# Side-chain replacements in an antibody Fv modelled against a ferredoxin domain

The target is a (2Fe-2S) ferredoxin domain-containing protein from Alphaproteobacteria.

Target sequence: MSEKPIKRVKADWAEVVLVCRKCSKKLKGGFGENGDQKLAKALRRALGAKGAGRKAASGVIEVDCLDVCPKGAVVAVRASAPGDWAVVPRGATISAVIESLGLAER

Starting Fv, with heavy chain (HC) and light chain (LC) each numbered sequentially: VH: EVQLVQSGAEVKKPGESLKISCKGSGYTLKIPVDGWVRQMPGKGLEWMGIIYPYDSYIRYSPSFQGQVTISADKSISTAYLQWSSLKASDTAMYYCARREITLTRKEYGYYWGQGTLVTVSS VL: QSVLTQPPSVSGAPGQRVTISCTGSSSFSGDGFNAHWYQQLPGTAPKLLIYGNNNRPSGVPDRFSGSKSGTSASLAITGLQSEDEADYYCQSEDSSLLLPVFGGGTKLTVL

Computed backbone of the complex, before any changes:
Amino acid sequence: MSEKPIKRVKADWAEVVLVCRKCSKKLKGGFGENGDQKLAKALRRALGAKGAGRKAASGVIEVDCLDVCPKGAVVAVRASAPGDWAVVPRGATISAVIESLGLAER
Amino acid sequence: EVQLVQSGAEVKKPGESLKISCKGSGYTLKIPVDGWVRQMPGKGLEWMGIIYPYDSYIRYSPSFQGQVTISADKSISTAYLQWSSLKASDTAMYYCARREITLTRKEYGYYWGQGTLVTVSS
Amino acid sequence: QSVLTQPPSVSGAPGQRVTISCTGSSSFSGDGFNAHWYQQLPGTAPKLLIYGNNNRPSGVPDRFSGSKSGTSASLAITGLQSEDEADYYCQSEDSSLLLPVFGGGTKLTVL
């Protein structure tokens, strides 16, 4: 039986936002200046996480269905407050989403 | 280091319009939150409203909704506070404050401008 | 609606300890309560003194400290000095409305 150690990789993420993938697919965009961006993409752009990978200050991750399945909206969760889920309607201003998730206050 | 520089003191008459500014120096975060605070002579601090310059999302304090206009030009890192018709009761010191959205637990970015004294008298 | 209540004034002798309370109305949530403290010296802009209940920015002496219990925050100043004579404001956000709120301010007099 071989022993394989669990290695570590460092990342700069101080916060993680989870976004329902299924909600995002059903909405086919709905966010951003032209209403054509998925929520996760619009959030990454606003938070400076686009293209930065593990060197970003935050991660925005799409996840499997969170068992809410709202119509015309996307479920999002700030990982540091995992019991407090936001239902983000199509067309919400990204700054309003950031404020609602409590990211502006921390 | 974030520095907020406000426009200079104003002496105005009732009924005149006014737009004062608050310019930041430096781009440490992508989503600053700019706020305006009034301090009437001898009184405390009153939050007037905030703006997210990224997409111009604005929140007004109920007491100031409809009384002033907050705006921003993110291309020059500047927030504005505007009156269409000044009243003598608008005489006060006006501060801008910038809070940067932090995704860490090491938040310490809440910066103030030097203040703009607005005097409205006949 | 959301109100932060501070005593109008406090006083202490040089070298003594004083505390300034900041009590939130029922619209605040204890779990998410974050109090910030500002010092305003006469004739100057406010300056951040304490953030996130108990964190000191660089350059603030360690004789200033903050704490919270539920929706009540406290600023403590030990070793009072004459230059500590100022107005002190707490500030937090209403967790249900996400609106910033200032306390009414406390005038500290050093006797």

All structures and outcomes described here come from computational prediction rather than measurement.

## 1. HC positions 57, 99 and 104

Compared with the starting sequence, the mutant carrying asparagine in place of HC Tyr57, lysine in place of HC Arg99 and tyrosine in place of HC Thr104 shows a large loss of predicted affinity. In the parent, HC Tyr57 of CDR-H2 lies against target Thr93, Ser95 and Ala96 and hydrogen-bonds to Glu99, whereas the other two residues only graze the target. The mutant cannot be placed reliably. Losing the aromatic ring is a plausible cause, although that replacement is not isolated.

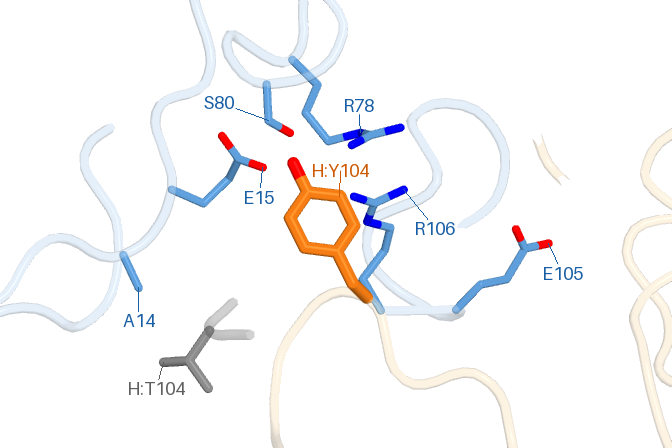
Tyrosine (orange) in place of HC Thr104 (gray), overlaid on the parent pose, with target residues including Ala14, Glu15 and Arg106 in blue. Dashes in these pictures mark polar contacts in a single prediction; the discussion ignores those that don't recur across predictions.

## 2. HC positions 54 and 59

The mutant with isoleucine in place of HC Tyr54 and tyrosine in place of HC Arg59 is predicted to be strongly affinity-lowering. HC Tyr54 normally rests on target Ala46, and HC Arg59 forms a salt bridge with target Glu99. No dependable complex emerges, and the cost may come from the missing ring, the missing charge or both.

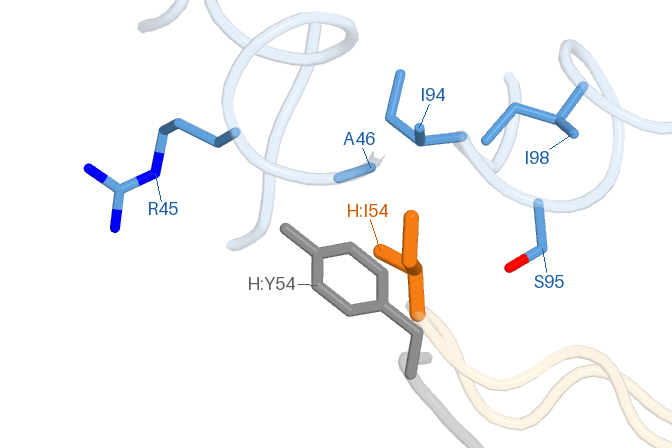
Isoleucine in place of HC Tyr54, overlaid on the parent pose near target Arg45, Ala46 and Ile94.

## 3. HC position 31 and LC position 93

With methionine in place of HC Ile31 and phenylalanine in place of LC Glu93, the mutant looks in the model like a better binder than the parent sequence. In CDR-H1, the isoleucine sits against target Ala46 and Leu47, while the methionine only brushes Ala46, Ser95 and Ile98. In CDR-L3, the glutamate lies at the edge of contact with target Glu105, whereas the phenylalanine settles against it.

Exchanging a like charge for a broad contact surface may explain the gain, but the two replacements are not separated. Elsewhere, HC Tyr57 leans more closely on target Glu99, and HC Tyr52 loses its hydrogen bond to that residue. Both replacements are carried forward.

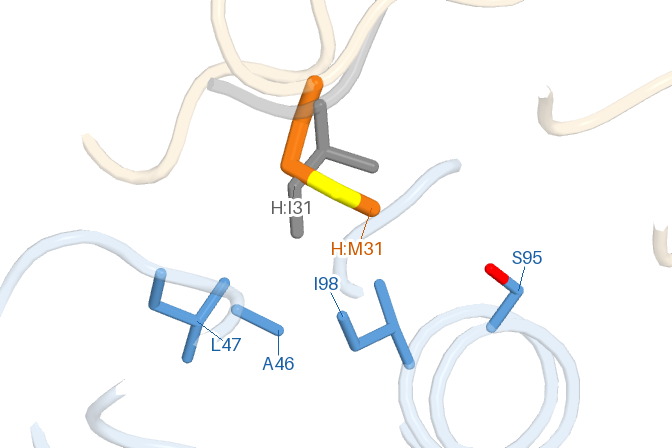
Methionine in place of HC Ile31, with target Ala46, Leu47, Ser95 and Ile98.

## 4. HC position 105 and LC position 95

The binder receives lysine in place of HC Arg105 and tyrosine in place of LC Ser95. No net effect on predicted binding follows. The arginine lies near the like charge of target Arg78, while the lysine has no stable partner. The tyrosine just reaches target Arg106, where the serine holds no contact. A salt bridge appears between LC Asp31 and target Arg78, but HC Ile101 loses contact with target Ile98, so the changes may offset one another. The parent sequence is retained.

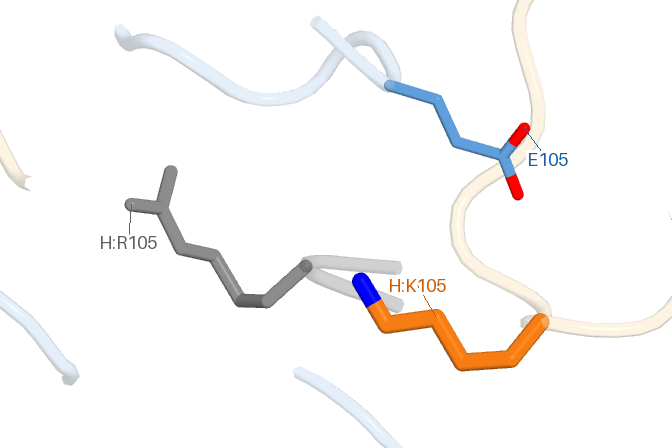
Lysine in place of HC Arg105 near target Glu105, with the parent overlaid on the mutant pose.

## 5. HC position 55 and LC positions 93 and 98

Relative to the parent sequence, the binder carrying methionine in place of HC Asp55, serine in place of LC Phe93 and tyrosine in place of LC Leu98 shows a steep fall in computed affinity. HC Asp55 hydrogen-bonds to the backbone of target Ile94 and Ser95 and to the Ser95 side chain. These residues begin a helix, where exposed amide groups generally suit a carboxylate and methionine is a poor substitute. The contacts of LC Phe93 with target Glu105 and of LC Leu98 with target Glu99 are also at stake. Without a credible mutant structure, the cause remains uncertain.

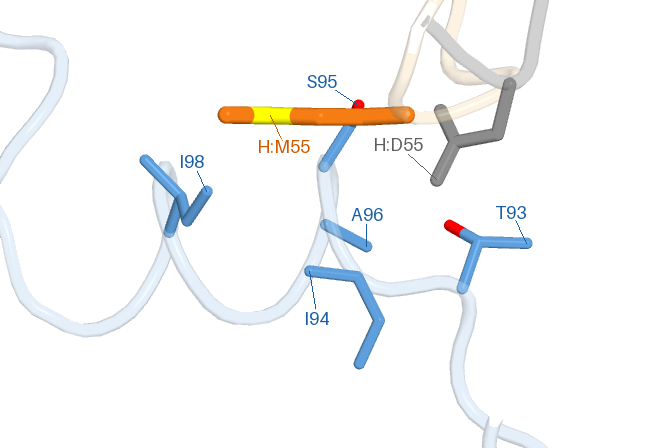
Methionine in place of HC Asp55, overlaid on the parent pose beside target Thr93, Ile94 and Ser95.

## 6. HC positions 55, 57 and 103

Lysine in place of HC Asp55, isoleucine in place of HC Tyr57 and valine in place of HC Leu103 are together predicted to be sharply affinity-lowering. The model finds no trustworthy arrangement. Judging from the parent, lysine would bring positive charge to the start of the target helix, and isoleucine could not hydrogen-bond to target Glu99. Valine would also shorten a CDR-H3 side chain that reaches target Glu15, Ser58 and Leu103.

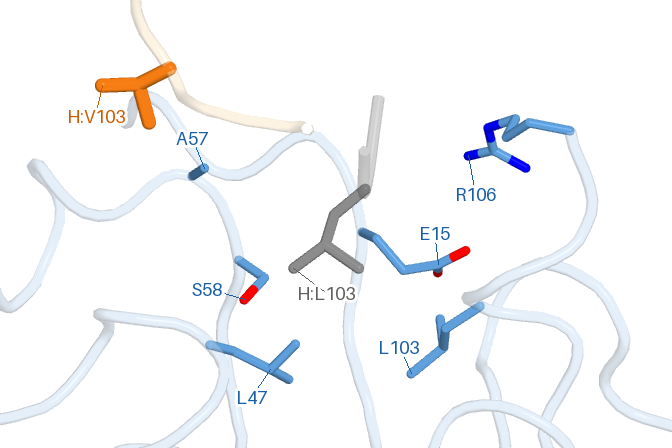
Valine in place of HC Leu103, overlaid on the parent pose among target Glu15, Leu47, Ser58 and Leu103.

## 7. HC position 105

With only lysine in place of HC Arg105, the modelled mutant looks like neither a better nor a worse binder than the parent sequence. The close approach to target Arg78 disappears, and the lysine finds no lasting contact. Any repulsion between the two arginines therefore seems to cost little. The parent sequence stands.

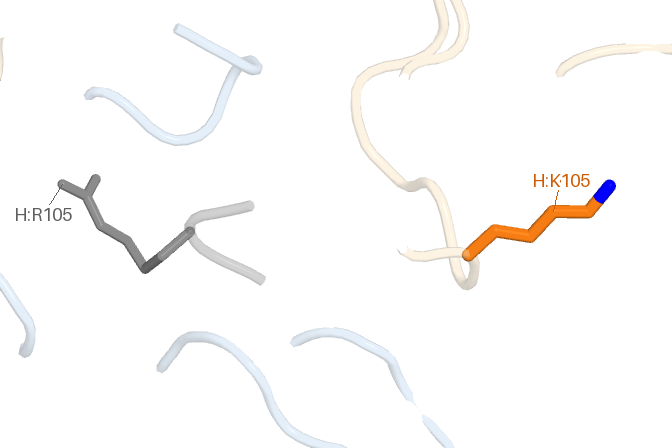
Lysine in place of HC Arg105, with the parent overlaid on the mutant pose and no target residue near enough to draw.

## 8. HC positions 54, 55 and 57

CDR-H2 takes phenylalanine in place of HC Tyr54, arginine in place of HC Asp55 and phenylalanine in place of HC Tyr57. Severe impairment of predicted binding follows, with no well-defined complex. Both rings survive, but HC position 57 loses the hydroxyl suited to bonding with target Glu99, and arginine cannot accept hydrogen bonds from target Ile94 and Ser95 as aspartate does. Aromatic bulk alone appears insufficient in this loop.

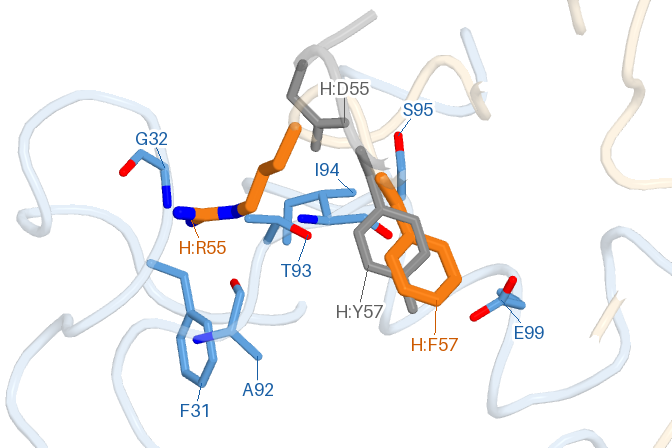
Phenylalanine in place of HC Tyr57 and arginine in place of HC Asp55, overlaid on the parent pose near target Thr93, Ile94, Ser95 and Glu99.

## 9. LC position 95

In comparison to the parent sequence, the binder carrying tyrosine in place of LC Ser95 shows a gain in predicted affinity. The serine has no persistent contact, and the tyrosine makes only a glancing one with target Glu105, which hardly explains the result. The benefit may be indirect, since HC Met31 now nestles against target Ala46, Leu47 and Ile98. The same tyrosine gives no gain alongside HC Lys105 in mutant 4, suggesting that its effect depends on context. It is carried forward.

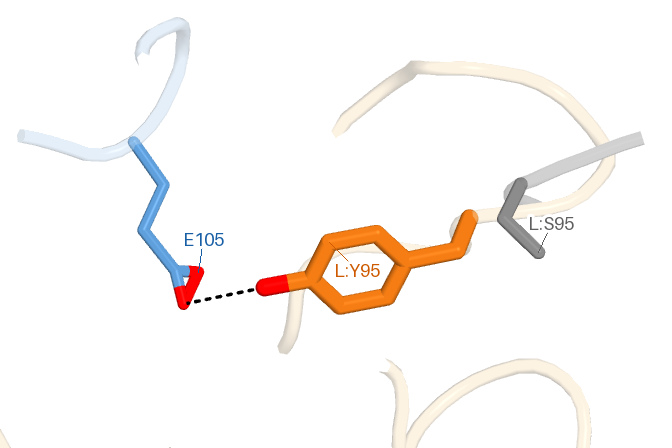
Tyrosine in place of LC Ser95, with target Glu105.

## 10. HC positions 54 and 103

The mutant with histidine in place of HC Tyr54 and phenylalanine in place of HC Leu103 is computed to be strongly affinity-lowering. Histidine gives up the tyrosine's contacts with target Ala46 and Ile94. In the parent, HC Leu103 fits among target Glu15, Val17, Leu47, Gly59 and Leu103, and its backbone hydrogen-bonds to that of target Ala14 and Glu15. Phenylalanine touches target Leu47, Ile98 and Leu103 but lacks those bonds, perhaps because the ring displaces the loop. The binder shifts, and new LC contacts with target Arg106 evidently do not compensate.

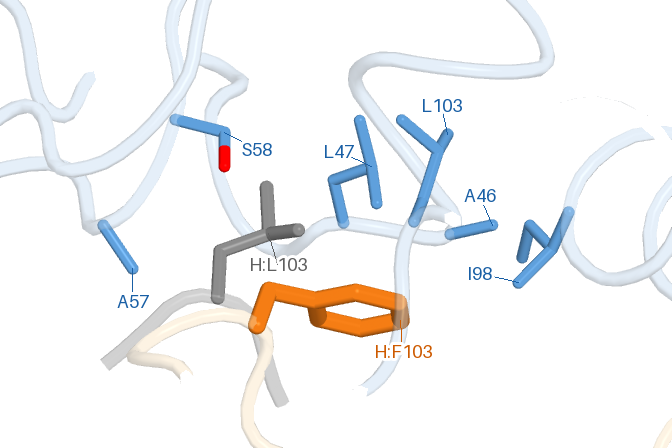
Phenylalanine in place of HC Leu103 near target Leu47, Ile98 and Leu103, with the parent overlaid on the mutant pose.

## 11. HC positions 54, 100 and 108

With phenylalanine in place of HC Tyr54, alanine in place of HC Glu100 and arginine in place of HC Tyr108, the mutant looks in prediction like a far worse binder than the parent sequence. HC Tyr54 contacts target Ala46 and Ile94, while HC Glu100 and HC Tyr108 merely skim target Arg106 and Glu105, respectively. The mutant has no reliable placement. These contacts do not readily explain so large a loss, and a change in CDR-H3 shape is one possibility.

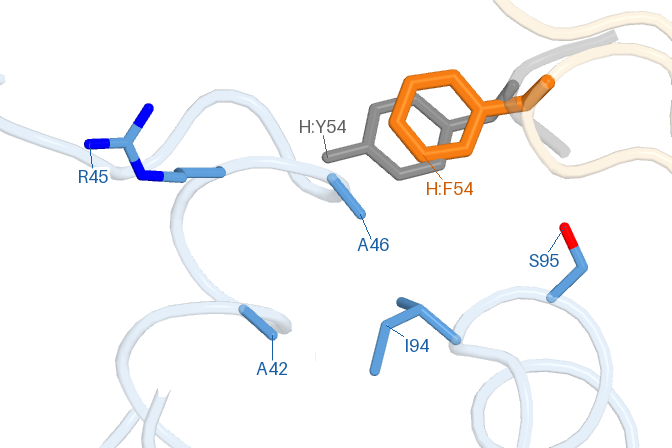
Phenylalanine in place of HC Tyr54, with target Arg45, Ala46 and Ile94.

## 12. HC position 31 and LC position 93

The binder is changed by isoleucine in place of HC Met31 and leucine in place of LC Phe93. The computed consequence is a major impairment of binding. Isoleucine keeps target Ala46 and Ile98 but loses Leu47 and Ser95. Leucine only grazes target Glu105, where phenylalanine covers both Ala104 and Glu105. The binder moves, gaining a salt bridge from HC Arg99 to target Glu105 but losing the backbone bond from HC Leu103 to target Ala14. As a pair, the flexible methionine and the flat ring seem to fit better than branched side chains.

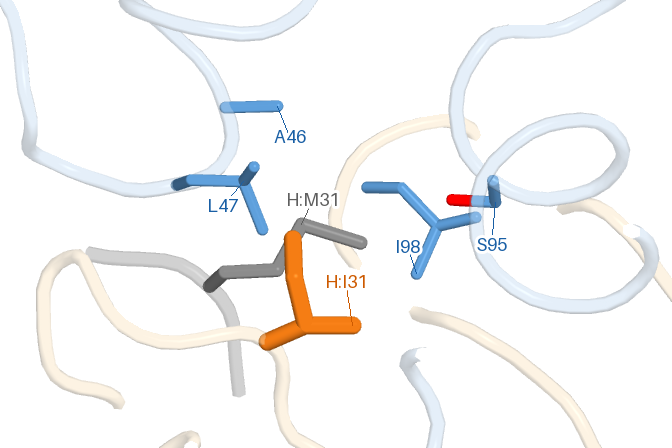
Isoleucine in place of HC Met31, with target Ala46, Leu47, Ser95 and Ile98.

## 13. HC position 108 and LC positions 31 and 32

Against the parent sequence, the binder carrying phenylalanine in place of HC Tyr108, glycine in place of LC Asp31 and glutamate in place of LC Gly32 shows a large drop in modelled affinity. The salt bridge from LC Asp31 in CDR-L1 to target Arg78 disappears, and the neighbouring glutamate scarcely reaches that arginine. The phenylalanine loses a faint contact with target Glu105. As the binder reorients, HC Met31 leaves target Leu47, Ser95 and Ile98, so the loss may extend well beyond the replaced residues.

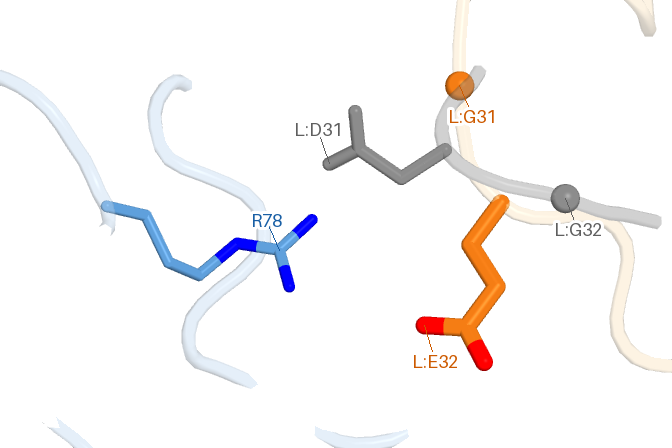
Glycine in place of LC Asp31 and glutamate in place of LC Gly32 near target Arg78, with the parent overlaid on the mutant pose.

## 14. HC position 54

Tryptophan in place of HC Tyr54 is predicted to be severely affinity-lowering. The tyrosine lies against target Ala46 and Ile94, which belong to different helices, and the mutant yields no convincing complex. Here a single replacement accounts for the loss. Since mutants containing the smaller isoleucine, histidine or phenylalanine also fare badly, the site may prefer tyrosine's particular shape and hydroxyl, although those mutants carry other replacements too.

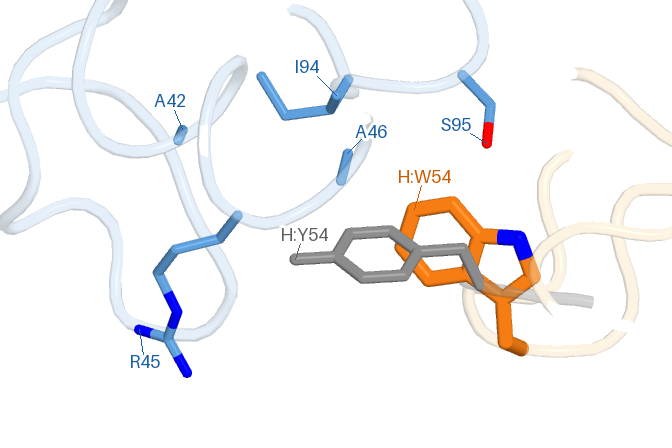
Tryptophan in place of HC Tyr54, with target Ala42, Arg45, Ala46 and Ile94.

## 15. HC positions 101 and 105

With valine in place of HC Ile101 and methionine in place of HC Arg105, the modelled mutant looks like a worse binder than the parent sequence. Valine, one carbon shorter, keeps target Ala104 but no longer reaches Ile98. HC Arg105 by now shares a backbone hydrogen bond with target Asp12, which methionine exchanges for a slight contact with target Arg106. HC Met31 also loses target Leu47, and HC Tyr54 loses target Ile94, suggesting a generally looser hydrophobic fit.

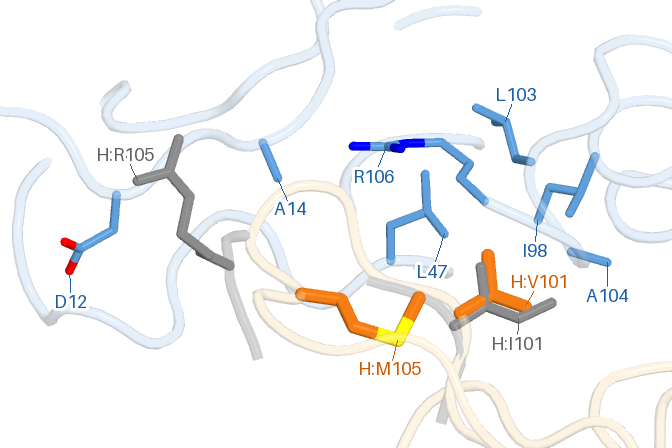
Valine in place of HC Ile101 and methionine in place of HC Arg105, with target Asp12, Ile98, Ala104 and Arg106.

## 16. HC positions 32 and 105 and LC position 100

The binder receives tyrosine in place of HC Pro32, lysine in place of HC Arg105 and arginine in place of LC Pro100. What follows for predicted binding is enhancement. Where LC Pro100 has no steady partner, the arginine forms salt bridges with target Glu99 and Glu105. The lysine trades the backbone bond with target Asp12 for one to target Arg106, and HC position 32 holds no stable contact before or after. HC Tyr52 also hydrogen-bonds to target Glu99 again. Charge complementarity is the most direct explanation, though no mutant isolates it. All three replacements are carried forward.

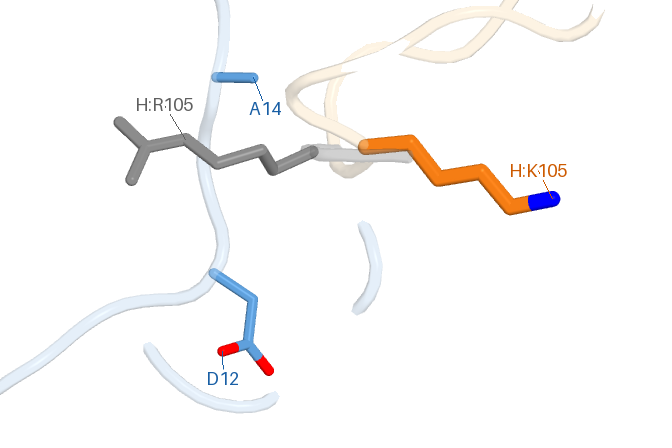
Lysine in place of HC Arg105, with target Asp12 and Ala14.

## 17. LC positions 31 and 32

Compared with the parent sequence, the binder carrying leucine in place of LC Asp31 and aspartate in place of LC Gly32 shows essentially no change in predicted affinity. Leucine forfeits a contact with target Ala81 and a hydrogen bond to the backbone of target Gly83. The glycine lightly touches target Arg78, Ser80 and Ala81, whereas the new aspartate approaches the like charge of target Asp84. These apparently unfavourable changes do not explain the neutral outcome, unless this region contributes little. The parent sequence is kept.

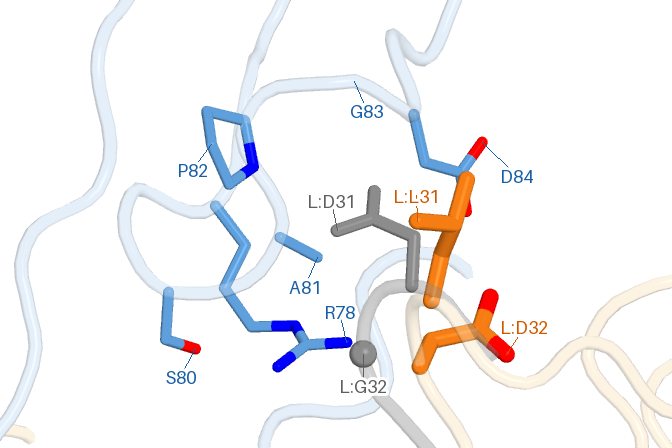
Leucine in place of LC Asp31 and aspartate in place of LC Gly32, with target Arg78, Ala81, Gly83 and Asp84.

## The resulting design and the target's preferences

Mutant 16 is the best design overall: VH: EVQLVQSGAEVKKPGESLKISCKGSGYTLKMYVDGWVRQMPGKGLEWMGIIYPYDSYIRYSPSFQGQVTISADKSISTAYLQWSSLKASDTAMYYCARREITLTKKEYGYYWGQGTLVTVSS VL: QSVLTQPPSVSGAPGQRVTISCTGSSSFSGDGFNAHWYQQLPGTAPKLLIYGNNNRPSGVPDRFSGSKSGTSASLAITGLQSEDEADYYCQSFDYSLLLRVFGGGTKLTVL

It carries HC Met31, Tyr32 and Lys105 together with LC Phe93, Tyr95 and Arg100. Its interface is modelled with confidence, and it is predicted to bind far better than the starting sequence.

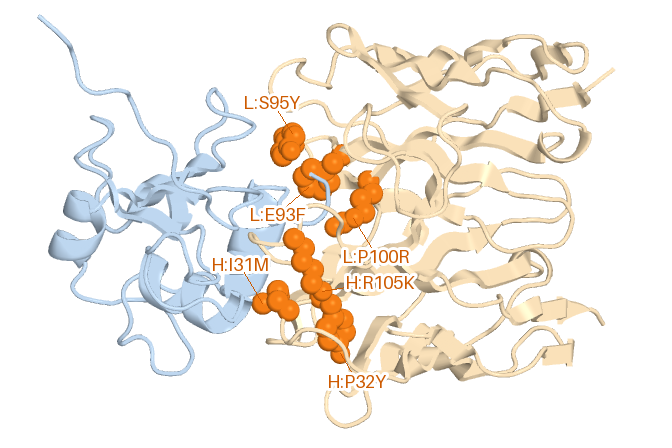
The final complex, with the target pale blue, the binder pale orange and side chains that differ from the start as orange spheres.

The predictions favour a binder that keeps its CDR-H2 chemistry: tyrosine at HC 54 against target Ala46, aspartate at HC 55 at the helix beginning with target Ile94, and tyrosines at HC 52 and 57 beside target Ser95 and Glu99. They also favour methionine at HC 31, isoleucine at HC 101 and leucine at HC 103 over the hydrophobic surface around target Leu47, Ile98 and Leu103, with the CDR-H3 backbone bonded to target Ala14 and Glu15.

In CDR-L3, the preferred residues are aromatics at LC 93 and 95 and an arginine at LC 100 that pairs with target Glu99 and Glu105. HC 105 accepts either arginine or lysine, while LC 31 and 32 tolerate some replacements in the final background. Although most of the evidence comes from combined replacements, the predictions argue against replacing HC Tyr54, removing the carboxylate at HC 55, resizing the aliphatic side chains of CDR-H3, or presenting an acidic residue to target Glu105.